Scientist: The target is a Knr4/Smi1-like domain-containing protein from Vibrionaceae: MMRHIDFKNSTSFEPLTEEHLEEAEEFFDEFMDSVRFPPALIEQLKRNNGGEPVQRHFKTQTNEYPIRLFYNLSDNETIIAHESNGIFDKWHFLKNRFNNPLLVPIADTTIGDIIMLDYNGTPRDNPRVALWFHECDEKGEFSYPMEHIADNMEAFLELLTEDFTRS

The starting minibinder is: HDERREIEEELLERVYLFFSFIYRSVFRFFRRYGGDPELRREVFRLLDNFENRFIDRLEELMEKHQ

A model of the two together, with the target as the first chain:
Amino acid sequence: MMRHIDFKNSTSFEPLTEEHLEEAEEFFDEFMDSVRFPPALIEQLKRNNGGEPVQRHFKTQTNEYPIRLFYNLSDNETIIAHESNGIFDKWHFLKNRFNNPLLVPIADTTIGDIIMLDYNGTPRDNPRVALWFHECDEKGEFSYPMEHIADNMEAFLELLTEDFTRS
Amino acid sequence: HDERREIEEELLERVYLFFSFIYRSVFRFFRRYGGDPELRREVFRLLDNFENRFIDRLEELMEKHQ
Repeated sequence: MMRHIDFKNSTSFEPLTEEHLEEAEEFFDEFMDSVRFPPALIEQLKRNNGGEPVQRHFKTQTNEYPIRLFYNLSDNETIIAHESNGIFDKWHFLKNRFNNPLLVPIADTTIGDIIMLDYNGTPRDNPRVALWFHECDEKGEFSYPMEHIADNMEAFLELLTEDFTRS
Repeated sequence: HDERREIEEELLERVYLFFSFIYRSVFRFFRRYGGDPELRREVFRLLDNFENRFIDRLEELMEKHQ
């Protein structure tokens, strides 16, 4: 079952094409060995190629977070943009900091932590979803801990709400 | 100070975006025109090494000129 997420905007003016999707999966497959995007993410990107979700809040075991935006899967045309909101660019920017080699960034929170697909120990088309923290210790050194969000993308989308709730 | 630091961070981000563009451009070339898989991997290894050296040197220059 695929949850429908509403969006306030789109960070890409161009819809996702089948060619761009194939190219993107081939790119990540080349660098991460046999990964595929989960169907729930593909369907979302086809409906809205990146942007600010209306249902932006999720909980983990420790806290509750608002999503800032989902990253788009756009071509290189965003290189001229003042900021990157793309999966490719975020992956390239972060890849040398990853705790394992099988992470794909798909969104961030309003405080700058990154929502990742984590393919480590999962089927290569059904990764778990995890939160990757951008944290400094007391000495100013980054440790990049991670926390589980959901067992897969479909379960992650089911968690999203419009407001913080306790019930 | 804060304004200079913001400009330096923006410069660094733009350089990372430029290398991201180069990676995808080279990948697209090999995808379209083919090529030996080992040559492709060697080219990406070379790009990664070049990017790392470039970023390190740029950060050194920015710190030196503060």

Colleague: All structures and binding outcomes here are computed, with no measurements behind them.

Scientist: Does E10N, in the binder's first helix, enhance binding?

Colleague: No, predicted binding is essentially unaltered. The glutamate has no stable contact, and the asparagine only grazes target H82. Binder R14 also settles against H82, to no evident benefit, so the starting sequence remains the working design.

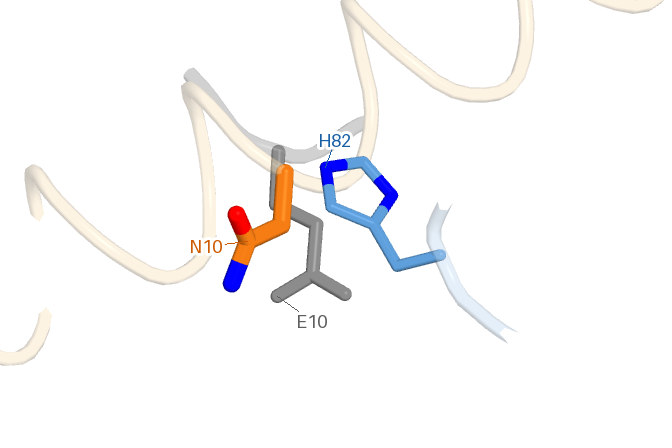
E10N near target H82, with the old side chain gray, the new one orange and target residues blue. Dashes in these pictures mark polar contacts in a single prediction; the text goes by what most predictions agree on, which may be fewer bonds.

Scientist: Would ordering E10L, F18V and R31N, all in the first helix, give me a better binder?

Colleague: No, a worse one is predicted, with no reliable placement on the target. Binder E10 and F18 make little contact, but R31 lies against target E23 and E26, forming a salt bridge with E26. Short, neutral asparagine cannot replace that charge pair, making it the likeliest culprit of the three.

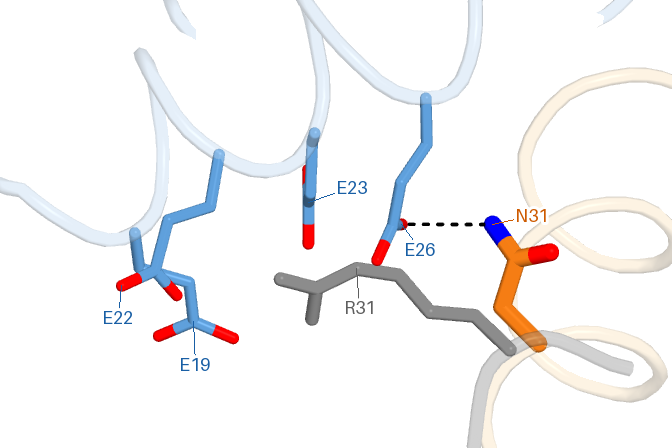
R31N with target E19, E22, E23 and E26.

Scientist: Does R28V, on the same helix, compromise recognition?

Colleague: Yes, recognition is predicted to suffer, and the binding position becomes uncertain. The arginine pairs with both target E23 and D75. Valine has neither the reach nor the charge that this acidic patch seems to need.

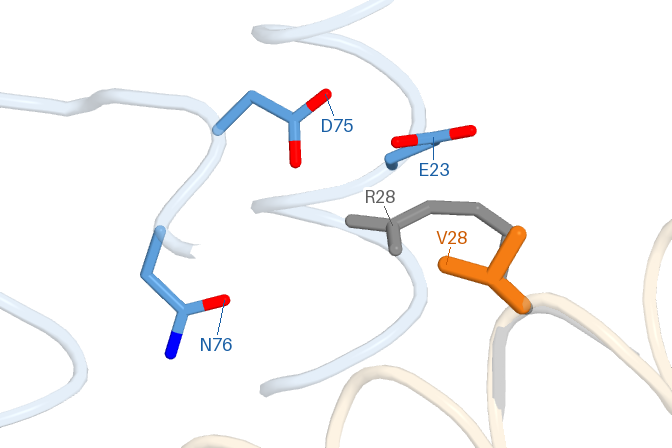
R28V with target E23, D75 and N76.

Scientist: With L17K, Y23L and F27H in the first helix, would the binder hold on more firmly?

Colleague: No, less firmly in the prediction, and without a dependable pose. Originally, binder L17 rests on target S84 and D89, Y23 on target F31 and H92, and binder F27 on target E26 and F27. Adding charge or polarity may spoil that packing, but the mutations' effects cannot be separated.

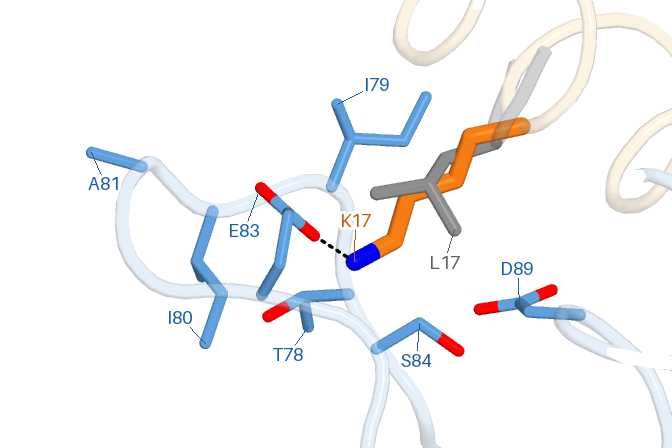
L17K with target I79, S84, D89 and their neighbors.

Scientist: How does binding shift, if at all, with R14Q and F21M in the first helix and R41S in the second?

Colleague: It is not expected to shift appreciably. Binder F21 leans on target I79, while R14 brushes target I80 and A81, and R41 brushes target E30. No replacement keeps a stable contact, so those interactions appear dispensable. The working design stays unchanged.

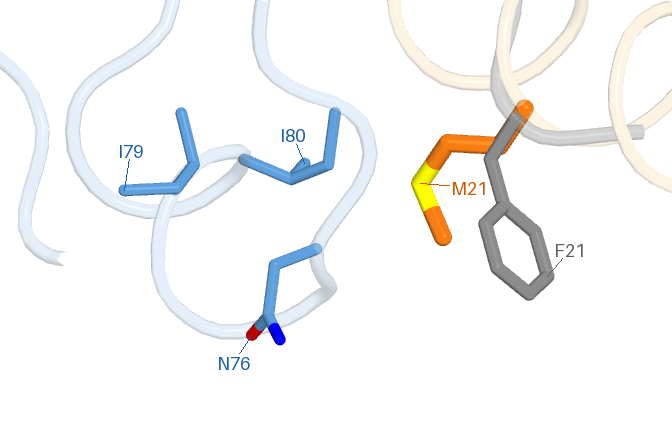
F21M with target N76, I79 and I80.

Scientist: Does E51H, in the second helix, enhance binding?

Colleague: No, it reduces predicted binding and leaves no trustworthy pose. The glutamate lies against target H92 and hydrogen-bonds to it. A histidine ring probably cannot reproduce the carboxylate's geometry.

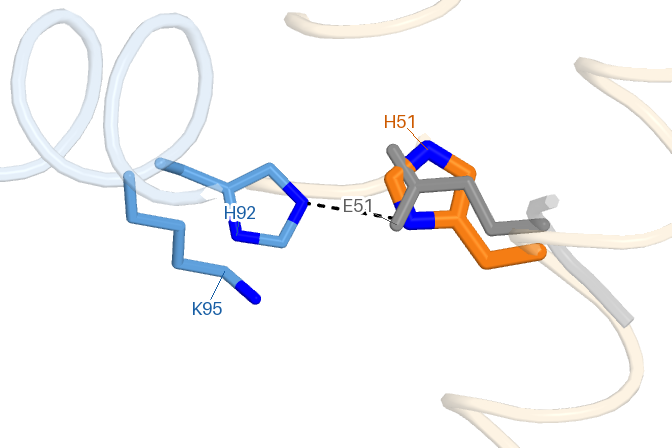
E51H with target H92 and K95.

Scientist: Would combining L17F, Y23H and D48E give me a better binder?

Colleague: No, the prediction is a worse binder that docks ambiguously. Phenylalanine adds bulk by target S84 and D89, histidine brings polarity beside target F31, and glutamate lengthens the second-helix side chain that pairs with target K95. Any of these could be responsible.

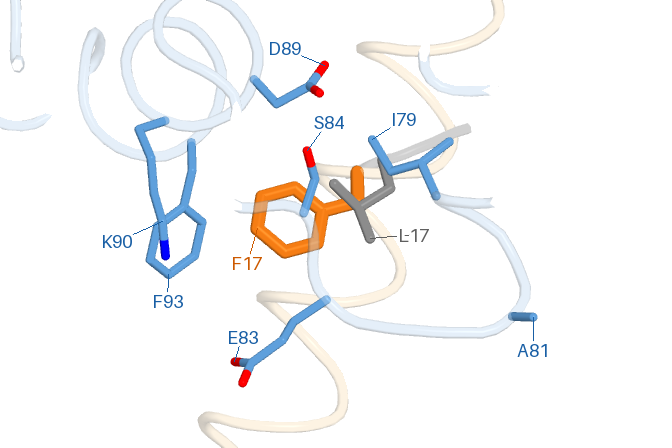
L17F with target S84, D89, F93 and nearby residues.

Scientist: Does R24H, in the first helix, compromise recognition?

Colleague: Yes, modelled recognition weakens, with no convincing pose. The arginine rests on target F88 and forms a salt bridge with target D89. Histidine, shorter and mostly neutral, is unlikely to do both jobs.

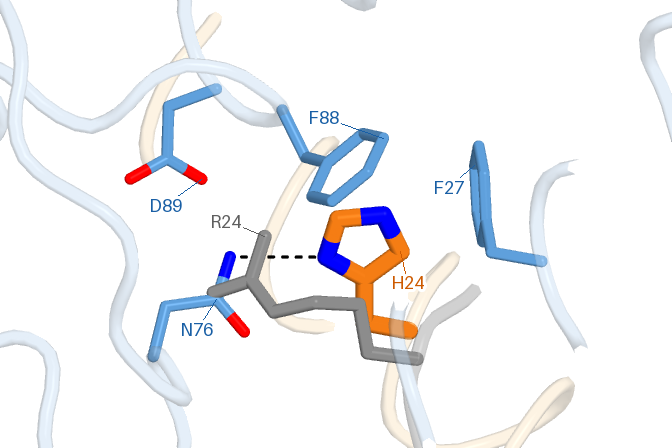
R24H with target F27, F88 and D89.

Scientist: With Y23L alone, would the binder hold on more firmly?

Colleague: Yes, more firmly, as predicted. Leucine keeps the tyrosine's contacts with target F31 and H92 and adds target F27. Binder R24 now reaches target F27 too, and binder F44 meets target E30. A smaller hydrophobic side chain may let the helices seat more closely. This becomes the working design, and it suggests the earlier combination containing Y23L suffered from its other mutations.

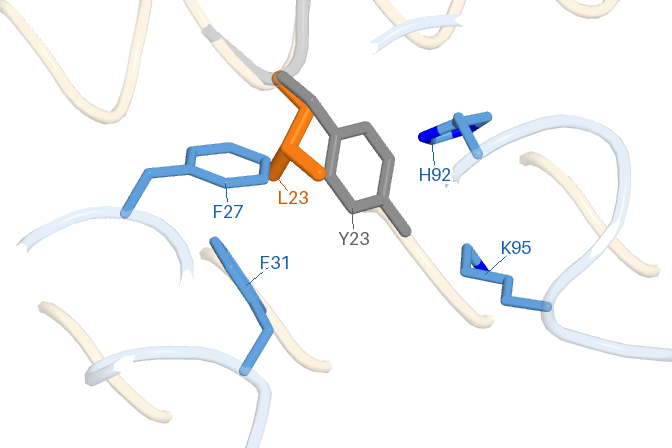
Y23L with target F27, F31, H92 and K95.

Scientist: How does binding shift with Y16H, L17Y and R31M in the first helix?

Colleague: It shifts downward in the prediction. Binder H16 still touches target F93, while Y17 stays on target D89, loses S84 and hydrogen-bonds to K90. Binder M31 keeps the packing on target E23 and E26 but cannot form the salt bridge. That lost charge is a plausible cause, though it is not isolated.

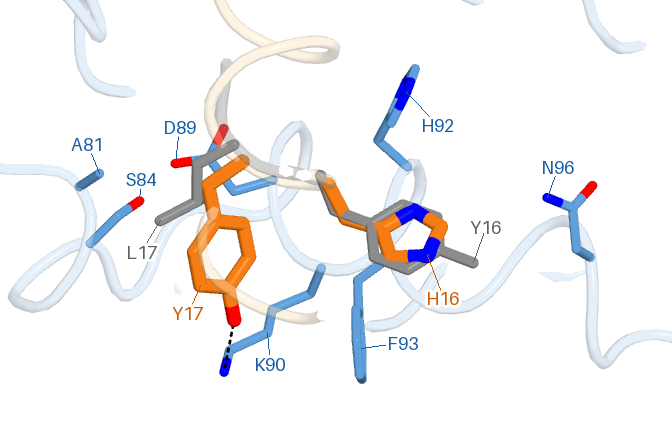
L17Y and Y16H with target D89, K90, F93 and surrounding residues.

Scientist: Do Y16R and F21R in the first helix, with F44Y in the second, enhance binding?

Colleague: Yes, they enhance predicted binding, and all three join the working design. Binder R21 trades packing on target I80 for salt bridges with target E77 and D89. Binder R16 stays on target F93, and Y44 on target E30 and F31. Binder E10, E13 and R14 gain contact with target H82, while binder L17 loses target S84 and L23 loses target H92. The added positive charge suits this acidic surface, but the credit belongs to the set.

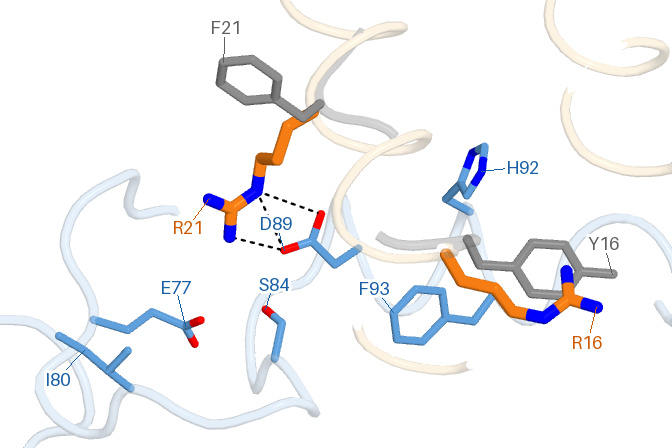
F21R and Y16R with target E77, D89, F93 and their neighbors.

Scientist: Would ordering E13N, R28D and D48Y give me a better binder?

Colleague: No, a far worse one is expected, with no credible pose. Binder D28 would face the like charges of target E23 and D75, and Y48 forfeits the salt bridge to target K95. Both probably matter more than altering binder E13's contact with target H82.

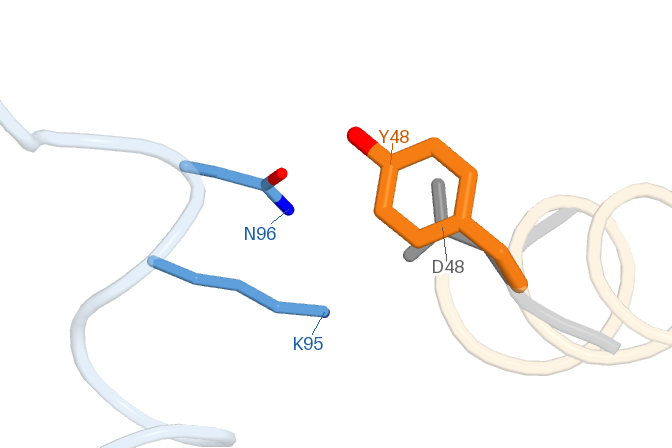
D48Y, overlaid on the earlier design's pose, with target K95 and N96.

Scientist: Does Y44M, in the second helix, compromise recognition?

Colleague: Yes, severely, according to the prediction. Methionine keeps target E30 and F31 and adds target F27, and binder N52 gains a hydrogen bond to target N96. However, binder L23 loses target F31, R21 loses target E77, and R14 loses target H82. An aromatic ring here may keep the wider interface aligned, though the contacts don't fully explain so large a drop.

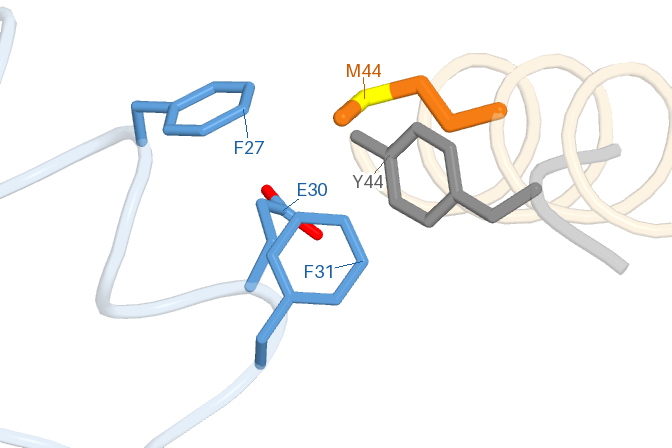
Y44M with target F27, E30 and F31.

Scientist: With F19Y in the first helix and D48E and E51D in the second, would the binder hold on more firmly?

Colleague: No, the modelled grip is weaker. Binder position 19 only skims target H92 either way. Binder E48 loses the salt bridge to target K95, and D51 keeps the hydrogen bond to target H92 but loses the packing. The charges are unchanged, so side-chain length seems to matter.

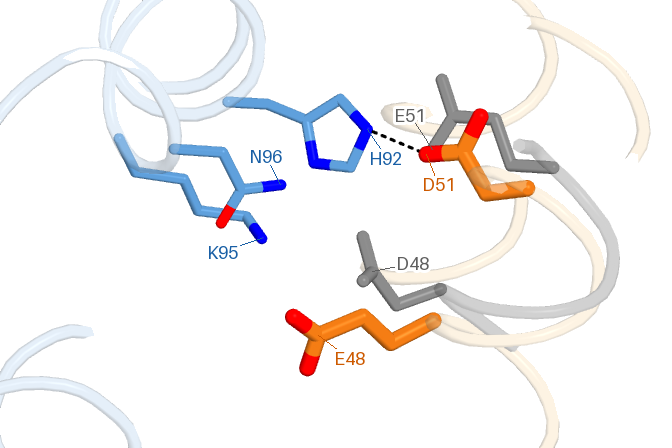
D48E and E51D with target H92, K95 and N96.

Scientist: How does binding shift with R28A, in the first helix?

Colleague: Predicted binding moves downward. Alanine scarcely reaches target E23, and the salt bridges to E23 and D75 disappear. As with valine, the missing charge is the likely reason.

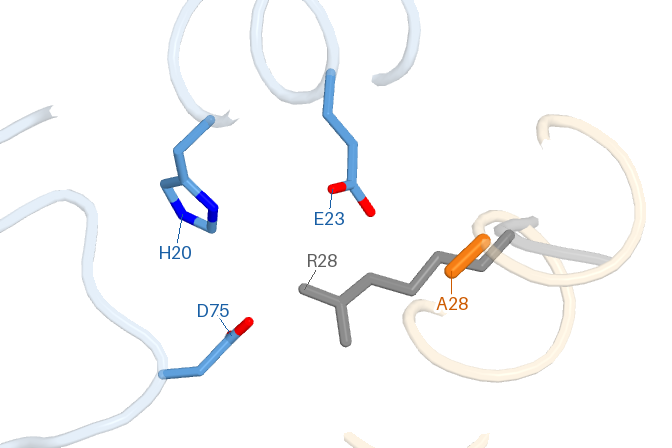
R28A with target H20, E23 and D75.

Scientist: Does the binder's F27P mutation enhance binding?

Colleague: No, it sharply reduces predicted binding, and the pose is unresolved. It removes the ring resting on target E26 and F27. Proline also lacks a backbone NH for hydrogen bonding, so it probably distorts the first helix.

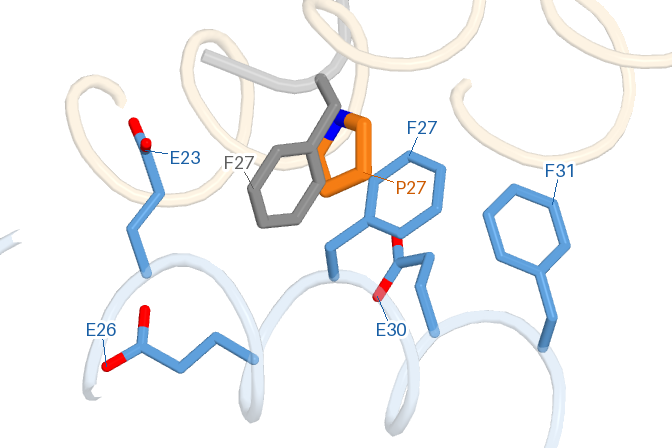
F27P, overlaid on the earlier design's pose, with target E26, F27 and nearby residues.

Scientist: Would ordering E10R and E13F in the first helix, with R41Q in the second, give me a better binder?

Colleague: Yes, a better one is predicted, and all three are carried forward. Binder E13 touches only target H82, whereas F13 spreads across target I79, H82, E83, S84 and F93. Binder R10 adds a hydrogen bond to target H82, which R14 no longer packs against. Binder Q41 hydrogen-bonds to the backbone of target E30, where arginine had no stable contact. The broad aromatic packing looks important, but no mutation is isolated.

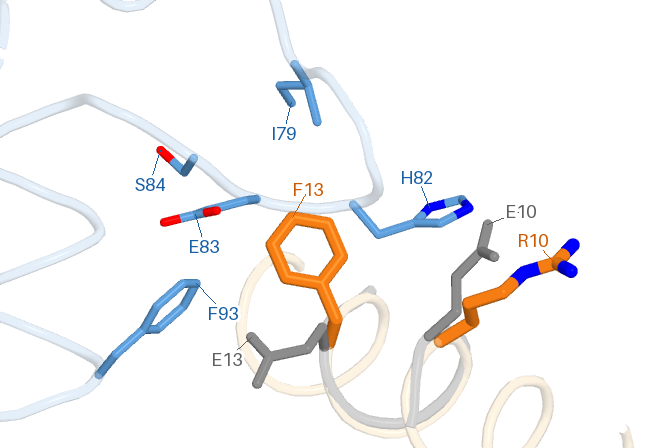
E13F and E10R with target I79, H82, E83, S84 and F93.

Scientist: Which design is best overall?

Colleague: That last one, with a confident modelled interface and far better predicted binding than the start. It carries E10R, E13F, Y16R, F21R, Y23L, R41Q and F44Y: HDERREIEERLLFRVRLFFSRILRSVFRFFRRYGGDPELRQEVYRLLDNFENRFIDRLEELMEKHQ

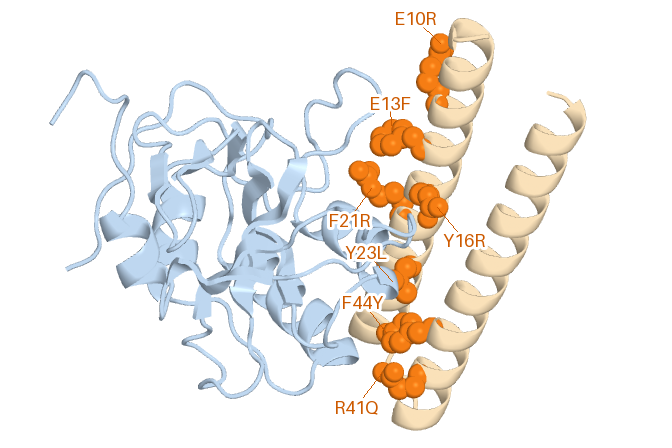
The whole final complex, target pale blue and binder pale orange, with side chains that differ from the start as orange spheres.

Scientist: So what does this target want from a binder?

Colleague: The predictions favor arginines along the first helix, facing the target's acids. In the best design, binder R21 pairs with target D89, R24 with D75, R28 with E23 and D75, and R31 with E26. Single mutations support R24 and R28 most directly.

They also favor hydrophobic packing around target F27 and F31, from binder L23, F27 and an aromatic residue at 44. Binder F13, R10 and Q41 look useful as a group, extending contact to the target's H82 loop and E30 backbone. On the second helix, binder D48 suits target K95, and E51 suits target H92.

The predictions argue against removing or reversing those arginine charges, replacing or resizing the two second-helix acids, using methionine at binder position 44, or putting proline in the middle of the first helix.